Antibody substitutions against a CaMKII association-domain protein

The target is a calcium/calmodulin-dependent protein kinase II association-domain-containing protein from Zetaproteobacteria.

Target sequence: MRYILLLVALFFSACTDLDKSQIDELLDQRNASISQKNIETYTDLLSQSYLDNAGHEAIKSMQHIFATFEKIEMVSRDRRIQINGKNHAICEQTYVLKVFSDNEWRKMVKREQLKFERENGHWKISSGL

Starting antibody Fv, the first template, numbered sequentially along each chain: VH: EVKLQESGPSLVKPSQTLSLTCSVTGDLFFTGRWSWIRQFPGNRLEYMGFVNNGGSTYYNPSLKSRISITRDTSKNQYYLDLNSVTTEDTAVYYCANEFSDYWGQGTTVTVSS VL: DIELTQSPATLSVTPGNSVSISCRASQSLTEPFDFSGLFWYQQKSHESPRLLIKYVAFLESGIPSRFSGSGSGTDFTLSINSVETEDLAVYFCQQSKNDISTFGGGTKLEIK

Folding the sequences together gives this model.
């Protein structure tokens, strides 16, 4: 019976697709939290391991950036997500961050790599920030 | 527009407590930090500490046992208390909002017998 | 603590010429999205400091465009293109990466 192997392969593909969709949504939430200057939502997307190491300084920096610029827009493109087992993932993407200051928009564009780990059933950003 | 104004004594004796008030008028944007900064003779600036919107405080370690920064949101004021002053605390004292770049005019405090 | 070293301590310039002021940090000021927590202030005699530039390169509202900033990591520069007599002041850099910020020692710009 070869259909069991095919069904198992389809099941693993569906699980991987769900994980990619969840990470995709997490990264859209990150973009929105930055664009809306929502520090609480931004912080909630970070893993506890990250928060315990560098998180306090990163949160301080994001708060200061939010206060400094009148308007912020963040989007990303060319998102490539790789699931590495049940609890780890990597994303490479290009972010476009625009900040408004002194009646002028300035744009910053960069290719970033983010790593993710699953905590209590939820994907979180664990490095690359 | 936000405006900051320092008030308090211009002369304090050694070993006393220096107490200053910063009065804030205009629209208050609490995403910033409400700071005290002093400038010694010879232009050197020293960041003393801040109180944030949630009431948490952070102090320069060089002042840690002597400094207290507090806020009264009902009066739109925040305060500096510096205990056990010496002549080395003679400076111009500024209140400032670190994130919005508003500074008071500064108040000169001389510590002398 | 992050120490900031400014150079030169004093700078004398004829109006119309351009100058640059250096600020060097004892450790990297890099923050998320490649921001650097480095700020520039101007202080004229008997006045409080005035913010010129935020995050290395972002001019504060109302600051003349002859002022500009650049740099990354540990090395930063304030540039004044075509200095005017009103630019007579002491200039300070400030780092805001740590909870307790620090200032450079200042650079006195003299007009000759």
């Amino acid at each position: 019976m070869r259909y069991i192997l095919l069904l198992v392969a389809l099941f693993f593909s569906a699980c991987t697709d769900l994980d990619k969709s969840q990470i995709d949504e997490l990264l859209d939430q990150r973009n929105a939290s930055i664009s809306q200057k929502n520090i609480e939502t931004y912080t909630d997307l970070l893993s506890q391991s990250y928060l315990d190491n560098a998180g306090h300084e990163a949160i301080k920096s994001m708060q200061h950036i939010f206060a400094t610029f009148e308007k912020i827009e963040m989007v990303s493109r060319d998102r490539r997500i790789q699931i590495n087992g049940k609890n780890h993932a990597i994303c490479e993407q290009t972010y476009v961050l625009k900040v408004f200051s002194d009646n002028e928009w300035r744009k910053m564009v960069k290719r970033e790599q983010l790593k993710f780990e699953r905590e209590n059933g939820h994907w979180k950003i664990s490095s690359g920030l | 527009e936000v405006k900051l104004q320092e008030s308090g004594p211009s002369l304090v004796k050694p070993s006393q407590t220096l107490s200053l008030t910063c009065s804030v008028t205009g629209d208050l944007f609490f995403t910033g930090r409400w700071s005290w900064i002093r400038q010694f003779p010879g232009n050197r600036l020293e960041y003393m500490g801040f109180v944030n919107n949630g009431g948490s405080t952070y102090y320069n370690p060089s002042l840690k046992s002597r400094i207290s920064i507090t806020r009264d949101t009902s009066k739109n004021q925040y305060y500096l208390d510096l205990n056990s002053v010496t002549t080395e605390d003679t400076a111009v004292y500024y209140c400032a909002n670190e994130f919005s770049d508003y500074w008071g005019q500064g108040t000169t405090v001389t510590v002398s017998s | 603590d992050i120490e900031l070293t400014q150079s030169p301590a004093t700078l004398s310039v004829t109006p119309g010429n351009s100058v640059s002021i250096s600020c060097r940090a004892s450790q990297s000021l890099t923050e998320p999205f490649d921001f650097s927590g480095l700020f520039w202030y101007q202080q004229k005699s008997h006045e409080s400091p005035r913010l010129l530039i935020k995050y290395v390169a972002f001019l504060e509202s109302g600051i003349p465009s002859r002022f500009s900033g650049s740099g990354s990591g540990t090395d930063f520069t304030l540039s004044i293109n075509s200095v005017e007599t009103e630019d007579l002041a002491v200039y300070f850099c400030q780092q805001s990466k740590n909870d307790i910020s620090t200032f450079g020692g200042g650079t006195k710009l003299e007009i000759k």

Every structure and outcome here is a computed prediction, not a laboratory measurement.

1. How is predicted binding affected by light-chain Phe58→Thr/Ser61→His? In CDR-L2, Phe58 lies against target Phe69, Val99 and Arg106, while Ser61 has no lasting contact.

Result: Very negatively. The mutant cannot be placed reliably on the target, and the template stays. Small, polar threonine probably cannot cover the surface that the ring does, though the histidine may also contribute.

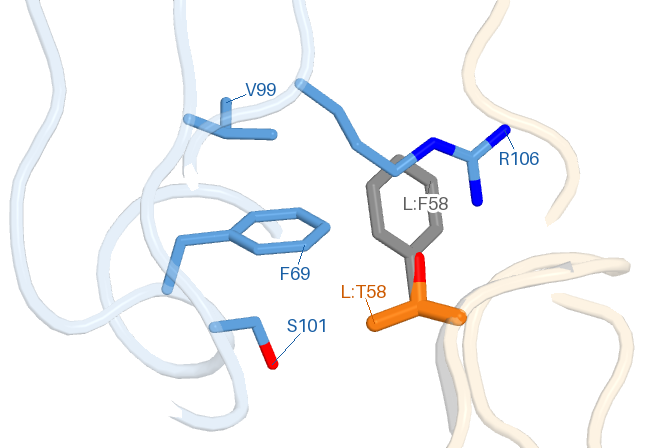
Light-chain Phe58→Thr overlaid on the template's pose near target Phe69, Val99 and Arg106, with the old side chain gray, the new one orange and target residues blue. Each close-up shows one of several predicted models, with close polar atoms joined by dashes; the description keeps to bonds found in a majority of the models.

2. Is predicted binding enhanced by light-chain Phe33→Leu/Asp99→Glu? Phe33, in CDR-L1, nestles among target Arg30, Ile34, Met62, Met74, Tyr95 and Leu97. Asp99, in CDR-L3, grazes target Lys60.

Result: Yes, enhanced, and this mutant becomes the template. Leu33 keeps those neighbors except Arg30, and its backbone hydrogen-bonds to target Tyr95. Glu99 brushes target Glu57 and Lys60, and light-chain Pro32 now meets target Ala58. Leucine may settle more comfortably into this hydrophobic pocket, but either substitution could account for the gain.

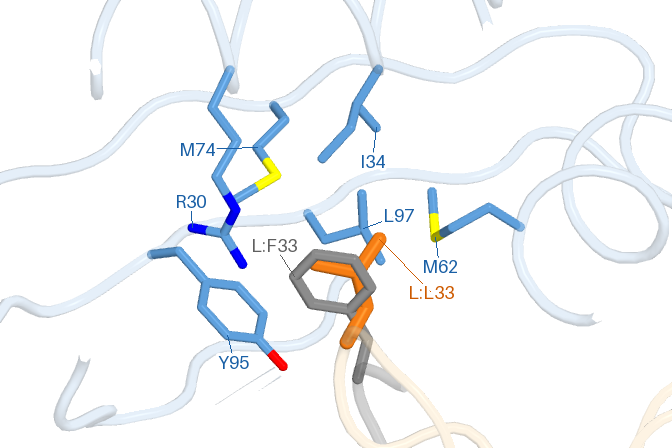
Light-chain Phe33→Leu among target Ile34, Met62, Met74, Tyr95 and Leu97.

3. Does light-chain Phe35→Tyr/Phe58→Ile make the antibody a less effective binder in the model? Phe35, in CDR-L1, contacts target Ile65, Phe69, Leu97 and Met108. Phe58 covers target Phe69, Val99 and Arg106.

Result: Yes, far less effective. No dependable pose emerges, and both substitutions are dropped. Tyrosine may force a hydroxyl into nonpolar surroundings, while isoleucine lacks the flat ring that meets target Phe69.

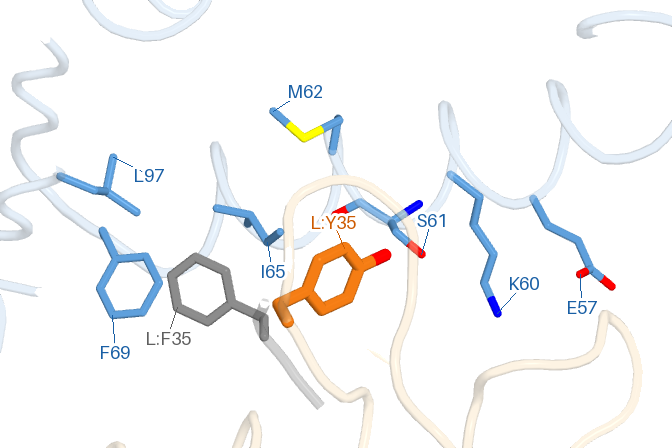
Light-chain Phe35→Tyr overlaid on the template's pose near target Ile65, Phe69 and Leu97.

4. Does predicted binding rise after light-chain Pro32→Asp/Tyr55→Gln? Pro32, in CDR-L1, touches target Ala58, Ser61 and Leu129. Tyr55, in CDR-L2, hydrogen-bonds to target His64 and rests against it, Ile65 and Thr68.

Result: No, it falls steeply. The pose becomes uncertain, and the template is kept. Aspartate puts a charge where proline likely stiffens the loop, and glutamine, though able to hydrogen-bond, offers no aromatic face to the target helix. Either could be costly.

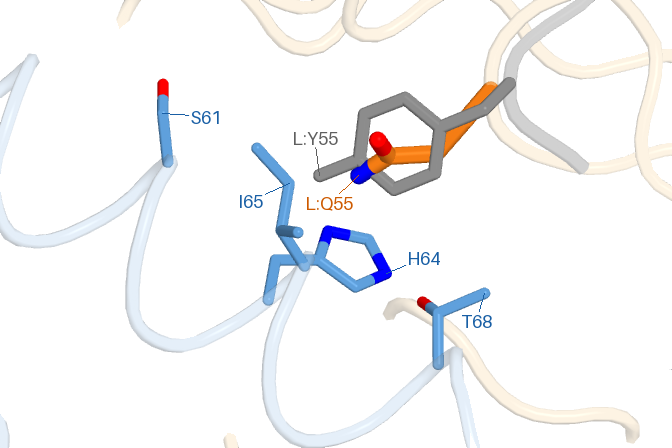
Light-chain Tyr55→Gln overlaid on the template's pose near target His64, Ile65 and Thr68.

5. Does heavy-chain Glu98→Asp/light-chain Asn98→Ser reduce the predicted hold on the target? Glu98, in CDR-H3, has no persistent contact. Asn98, in CDR-L3, hydrogen-bonds through its backbone to target Lys60.

Result: No, the hold becomes firmer, and this mutant is the new template. Asp98 just reaches target His64, while Ser98 skims target Glu57 and Lys60 without the earlier bond. Light-chain Tyr55 gains a hydrogen bond to the backbone of target Ile65. Shorter side chains may let the loops seat better, but such faint contacts explain little.

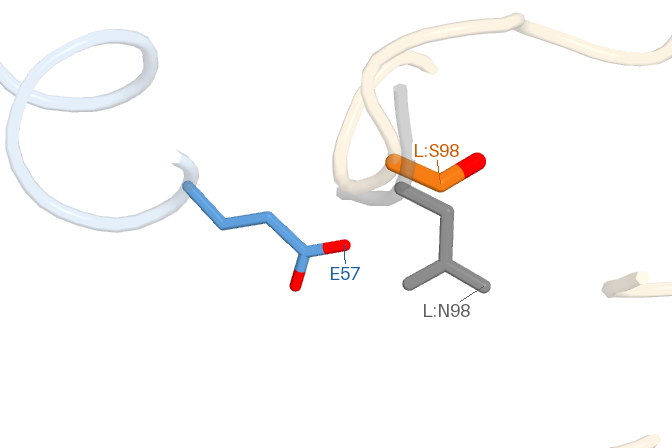
Light-chain Asn98→Ser near target Glu57.

6. How is modelled binding affected by light-chain Tyr55→Ile/Phe58→Ser? Tyr55 lies along target His64, Ile65, Thr68 and Phe69, hydrogen-bonding to His64 and the Ile65 backbone. Phe58 meets target Phe69, Val99 and Arg106.

Result: Very negatively. The model finds no convincing arrangement, so the template stands. Removing both rings plausibly leaves target Phe69 uncovered, and isoleucine cannot supply tyrosine's side-chain hydrogen bonds.

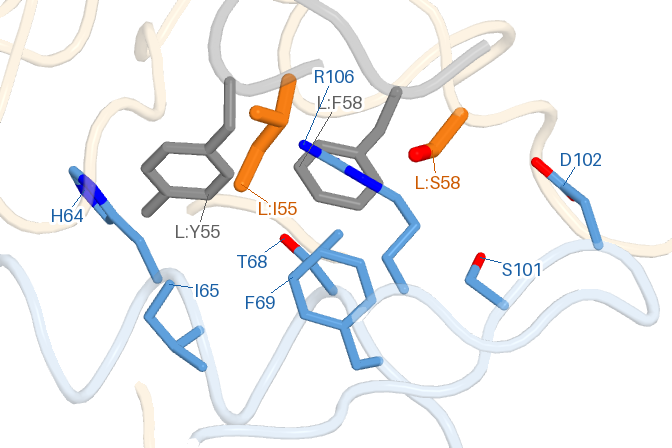
Light-chain Tyr55→Ile/Phe58→Ser near target His64, Ile65, Thr68, Phe69 and Arg106.

7. Is predicted binding enhanced by light-chain Ala57→Glu/Ser96→Gln? Both residues hydrogen-bond through their backbones, Ala57 (CDR-L2) to target Arg106 and Ser96 (CDR-L3) to target Lys60.

Result: No, it is essentially unaltered, and the template is retained. Glu57 trades the backbone bond for a salt bridge with target Arg106. Gln96 keeps its bond and also touches target His64, but light-chain Tyr55 loses its bond to target Ile65. The gains and losses may simply cancel.

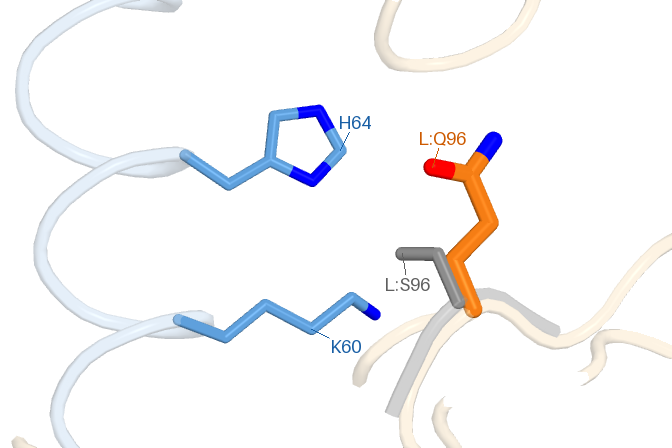
Light-chain Ser96→Gln beside target Lys60 and His64.

8. Is light-chain Phe58→Met/Glu99→Asp expected to make the binder less effective? Phe58 sits against target Phe69, Val99 and Arg106, and Glu99 now leans on target His56.

Result: Yes, less effective, so neither substitution is kept. Met58 retains target Phe69 and Arg106 but swaps Val99 for Met108, while Asp99 meets target Lys60. Light-chain Lys54 forms a salt bridge with target Asp102 yet comes close to the like-charged Arg106. The backbone bond to Arg106 passes from light-chain Ala57 to Leu59, and light-chain Tyr55 lets go of target Ile65. Flexible methionine seems only a partial stand-in for the ring, although the return to Asp99 may also matter.

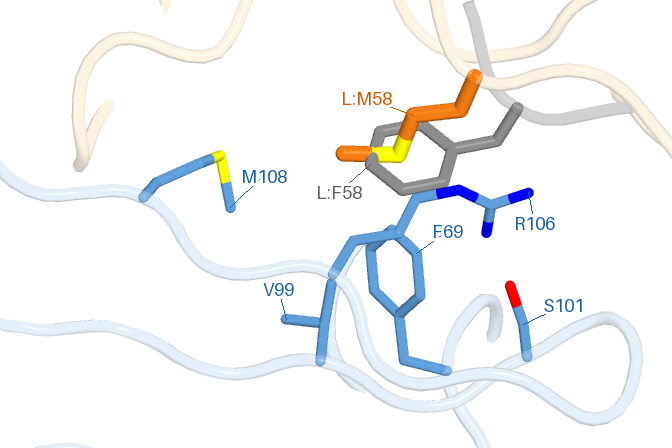
Light-chain Phe58→Met near target Phe69, Val99, Arg106 and Met108.

9. Does computed binding rise after light-chain Asp34→Ser/Phe35→Leu? In CDR-L1, Asp34 makes a salt bridge with target Lys110, and Phe35 fits against target Ile65, Phe69, Leu97 and Met108.

Result: No, it falls sharply, and the template stays. Ser34 still touches target Lys110 and hydrogen-bonds to target Tyr95, but the salt bridge is gone. Leu35 reaches only target Ile65 and Met108, the latter now also touched by light-chain Phe58. The lost charge pair and a less well filled hydrophobic site are both likely causes.

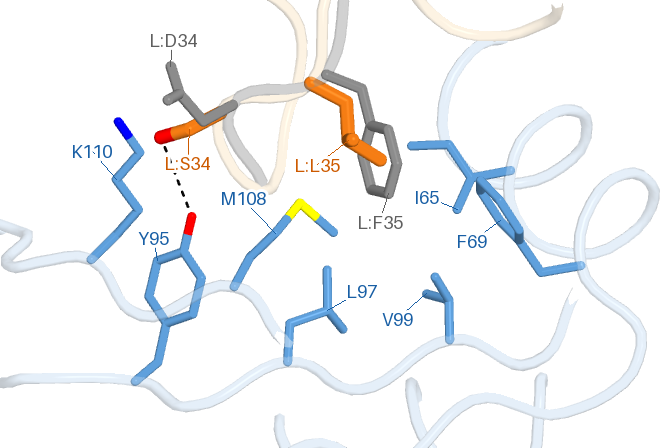
Light-chain Asp34→Ser/Phe35→Leu near target Ile65, Phe69, Tyr95, Leu97, Met108 and Lys110.

10. Does heavy-chain Asp98→Gly/light-chain Phe58→Pro loosen the modelled hold? Asp98 makes a glancing contact with target His64, while Phe58 covers target Phe69, Val99 and Arg106.

Result: Yes, greatly. No trustworthy pose is found, and the mutant is set aside. Proline removes the aromatic surface and may distort CDR-L2, while glycine may make CDR-H3 too flexible.

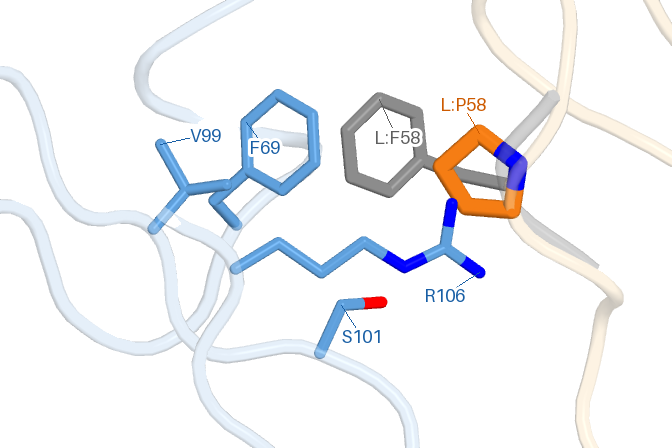
Light-chain Phe58→Pro overlaid on the template's pose near target Phe69, Val99 and Arg106.

11. How does predicted binding respond to light-chain Ser96→Tyr/Ser98→Ile? The Ser96 backbone hydrogen-bonds to target Lys60, and Ser98 lightly touches target Glu57 and Lys60.

Result: Very negatively, so the template is unchanged. Neither new residue keeps a stable contact. Light-chain Phe39 loses its packing against target His64, and light-chain Tyr55 its hydrogen bond there. Target Lys60 gains a salt bridge with light-chain Glu99 and parts from the like-charged heavy-chain Arg33, evidently without making up the loss. Since Gln96 was tolerated in mutant 7, the trouble may be rigid or hydrophobic bulk displacing CDR-L3.

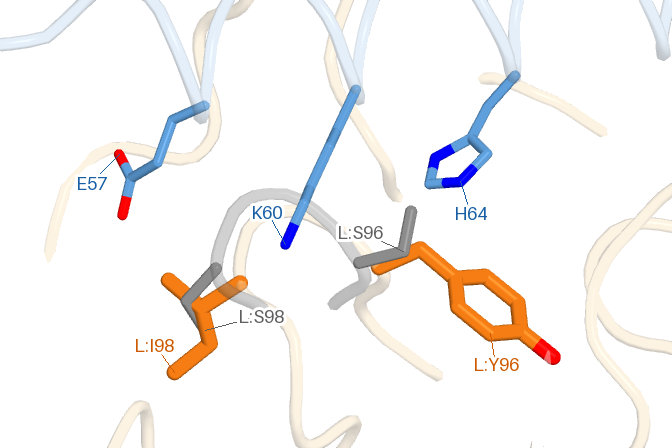
Light-chain Ser96→Tyr/Ser98→Ile near target Glu57, Lys60 and His64.

12. Is modelled binding enhanced by light-chain Leu33→Arg/Lys54→Tyr? Leu33 occupies the pocket of target Ile34, Met62, Met74, Tyr95 and Leu97, with a backbone bond to Tyr95. Framework Lys54 rests on target Thr68.

Result: No, it is greatly diminished. The placement is unreliable, and the template remains. Burying arginine in a pocket that accepts phenylalanine and leucine is probably expensive, though the tyrosine is not tested alone.

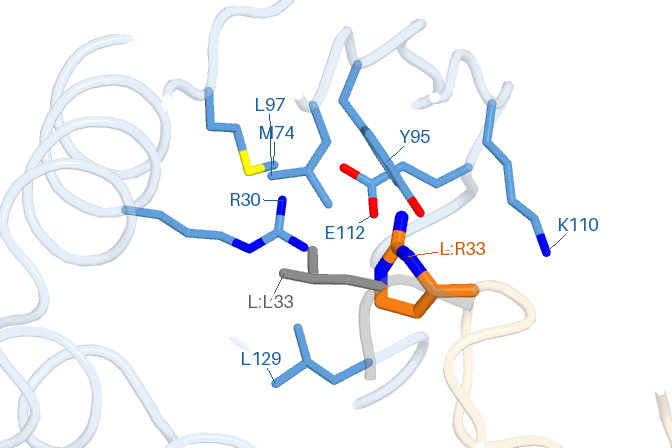
Light-chain Leu33→Arg overlaid on the template's pose near target Arg30, Met74, Tyr95 and Leu97.

13. Does heavy-chain Arg33→Tyr/light-chain Glu31→Val make the binder less effective in the prediction? Arg33, in CDR-H1, presses against target Lys60, positive beside positive. Glu31, in CDR-L1, touches and hydrogen-bonds to target Ser61.

Result: No, more effective, and this mutant becomes the template. Tyr33 lies against target Lys60 and Gln63 and hydrogen-bonds to Gln63. Val31 keeps the Ser61 contact without the bond. Target Lys60 gains a salt bridge with heavy-chain Asp98, and a bond from the light-chain Glu99 backbone replaces the one from Ser96. Relief of charge repulsion is a plausible reason, although valine's share is unknown.

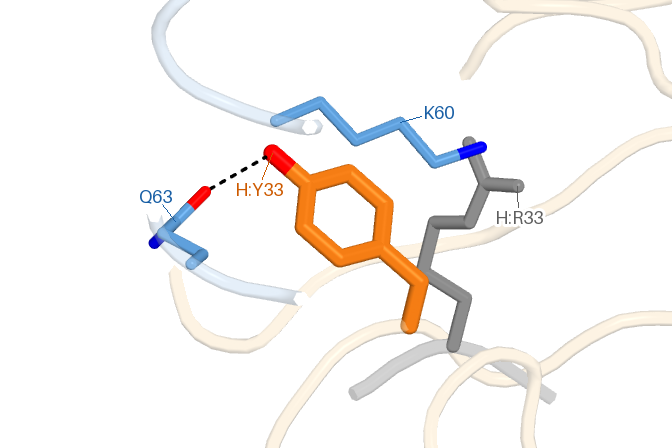
Heavy-chain Arg33→Tyr beside target Lys60 and Gln63.

14. Does predicted binding rise after light-chain Pro32→Phe/Phe58→Asp? Pro32 now tucks against target Ala58 and Met62, and Phe58 still meets target Phe69, Val99 and Arg106.

Result: No, it falls steeply. The pose is again uncertain, and the template is kept. Aspartate might pair with target Arg106 but suits Phe69 and Val99 poorly, and phenylalanine at 32 may crowd the helix or sacrifice proline's rigidity.

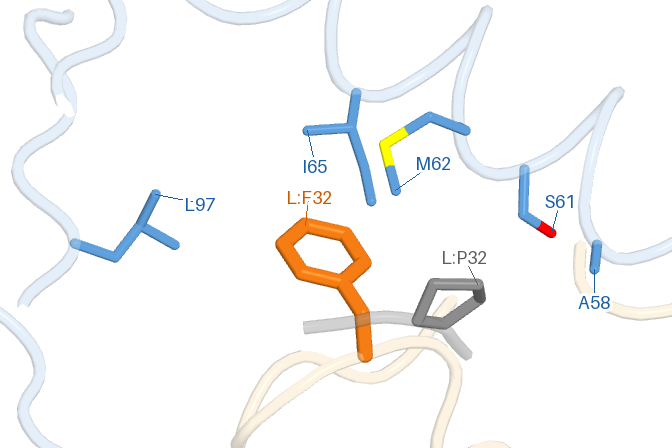
Light-chain Pro32→Phe overlaid on the template's pose near target Ala58, Ser61 and Met62.

The best design is mutant 13, with a confidently modelled interface and predicted binding far better than at the start. It carries heavy-chain Arg33→Tyr/Glu98→Asp and light-chain Glu31→Val/Phe33→Leu/Asn98→Ser/Asp99→Glu.

Final sequence: VH: EVKLQESGPSLVKPSQTLSLTCSVTGDLFFTGYWSWIRQFPGNRLEYMGFVNNGGSTYYNPSLKSRISITRDTSKNQYYLDLNSVTTEDTAVYYCANDFSDYWGQGTTVTVSS VL: DIELTQSPATLSVTPGNSVSISCRASQSLTVPLDFSGLFWYQQKSHESPRLLIKYVAFLESGIPSRFSGSGSGTDFTLSINSVETEDLAVYFCQQSKSEISTFGGGTKLEIK

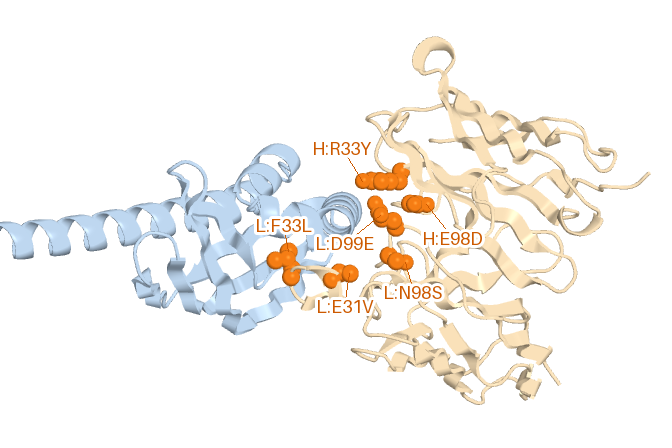
The whole final complex, with the target pale blue, the binder pale orange and side chains that differ from the start as orange spheres.

What does this target want from a binder? Substitutions were always paired, so preferences at single positions are inferences. The predictions favor hydrophobic coverage from the light chain: leucine at 33 in the pocket around target Met62 and Met74, phenylalanine at 35 against target Ile65 and Leu97, and aromatic Tyr55 and Phe58 around target Phe69. Every mutant lacking Phe58 fares worse, the methionine mutant least so. They also favor keeping light-chain Pro32 against the target helix and light-chain Asp34 paired with target Lys110.

Around target Lys60, the predictions favor neutral or acidic partners: heavy-chain Tyr33, which also hydrogen-bonds to target Gln63, heavy-chain Asp98 and light-chain Glu99, with heavy-chain Phe99 lying along the same helix. Light-chain 57 and 96 appear to tolerate polar replacements. The changes to avoid are charge in the hydrophobic pocket, loss of the rings at light-chain 35, 55 and 58, a positive side chain beside target Lys60, and bulky aromatic or branched residues together at light-chain 96 and 98.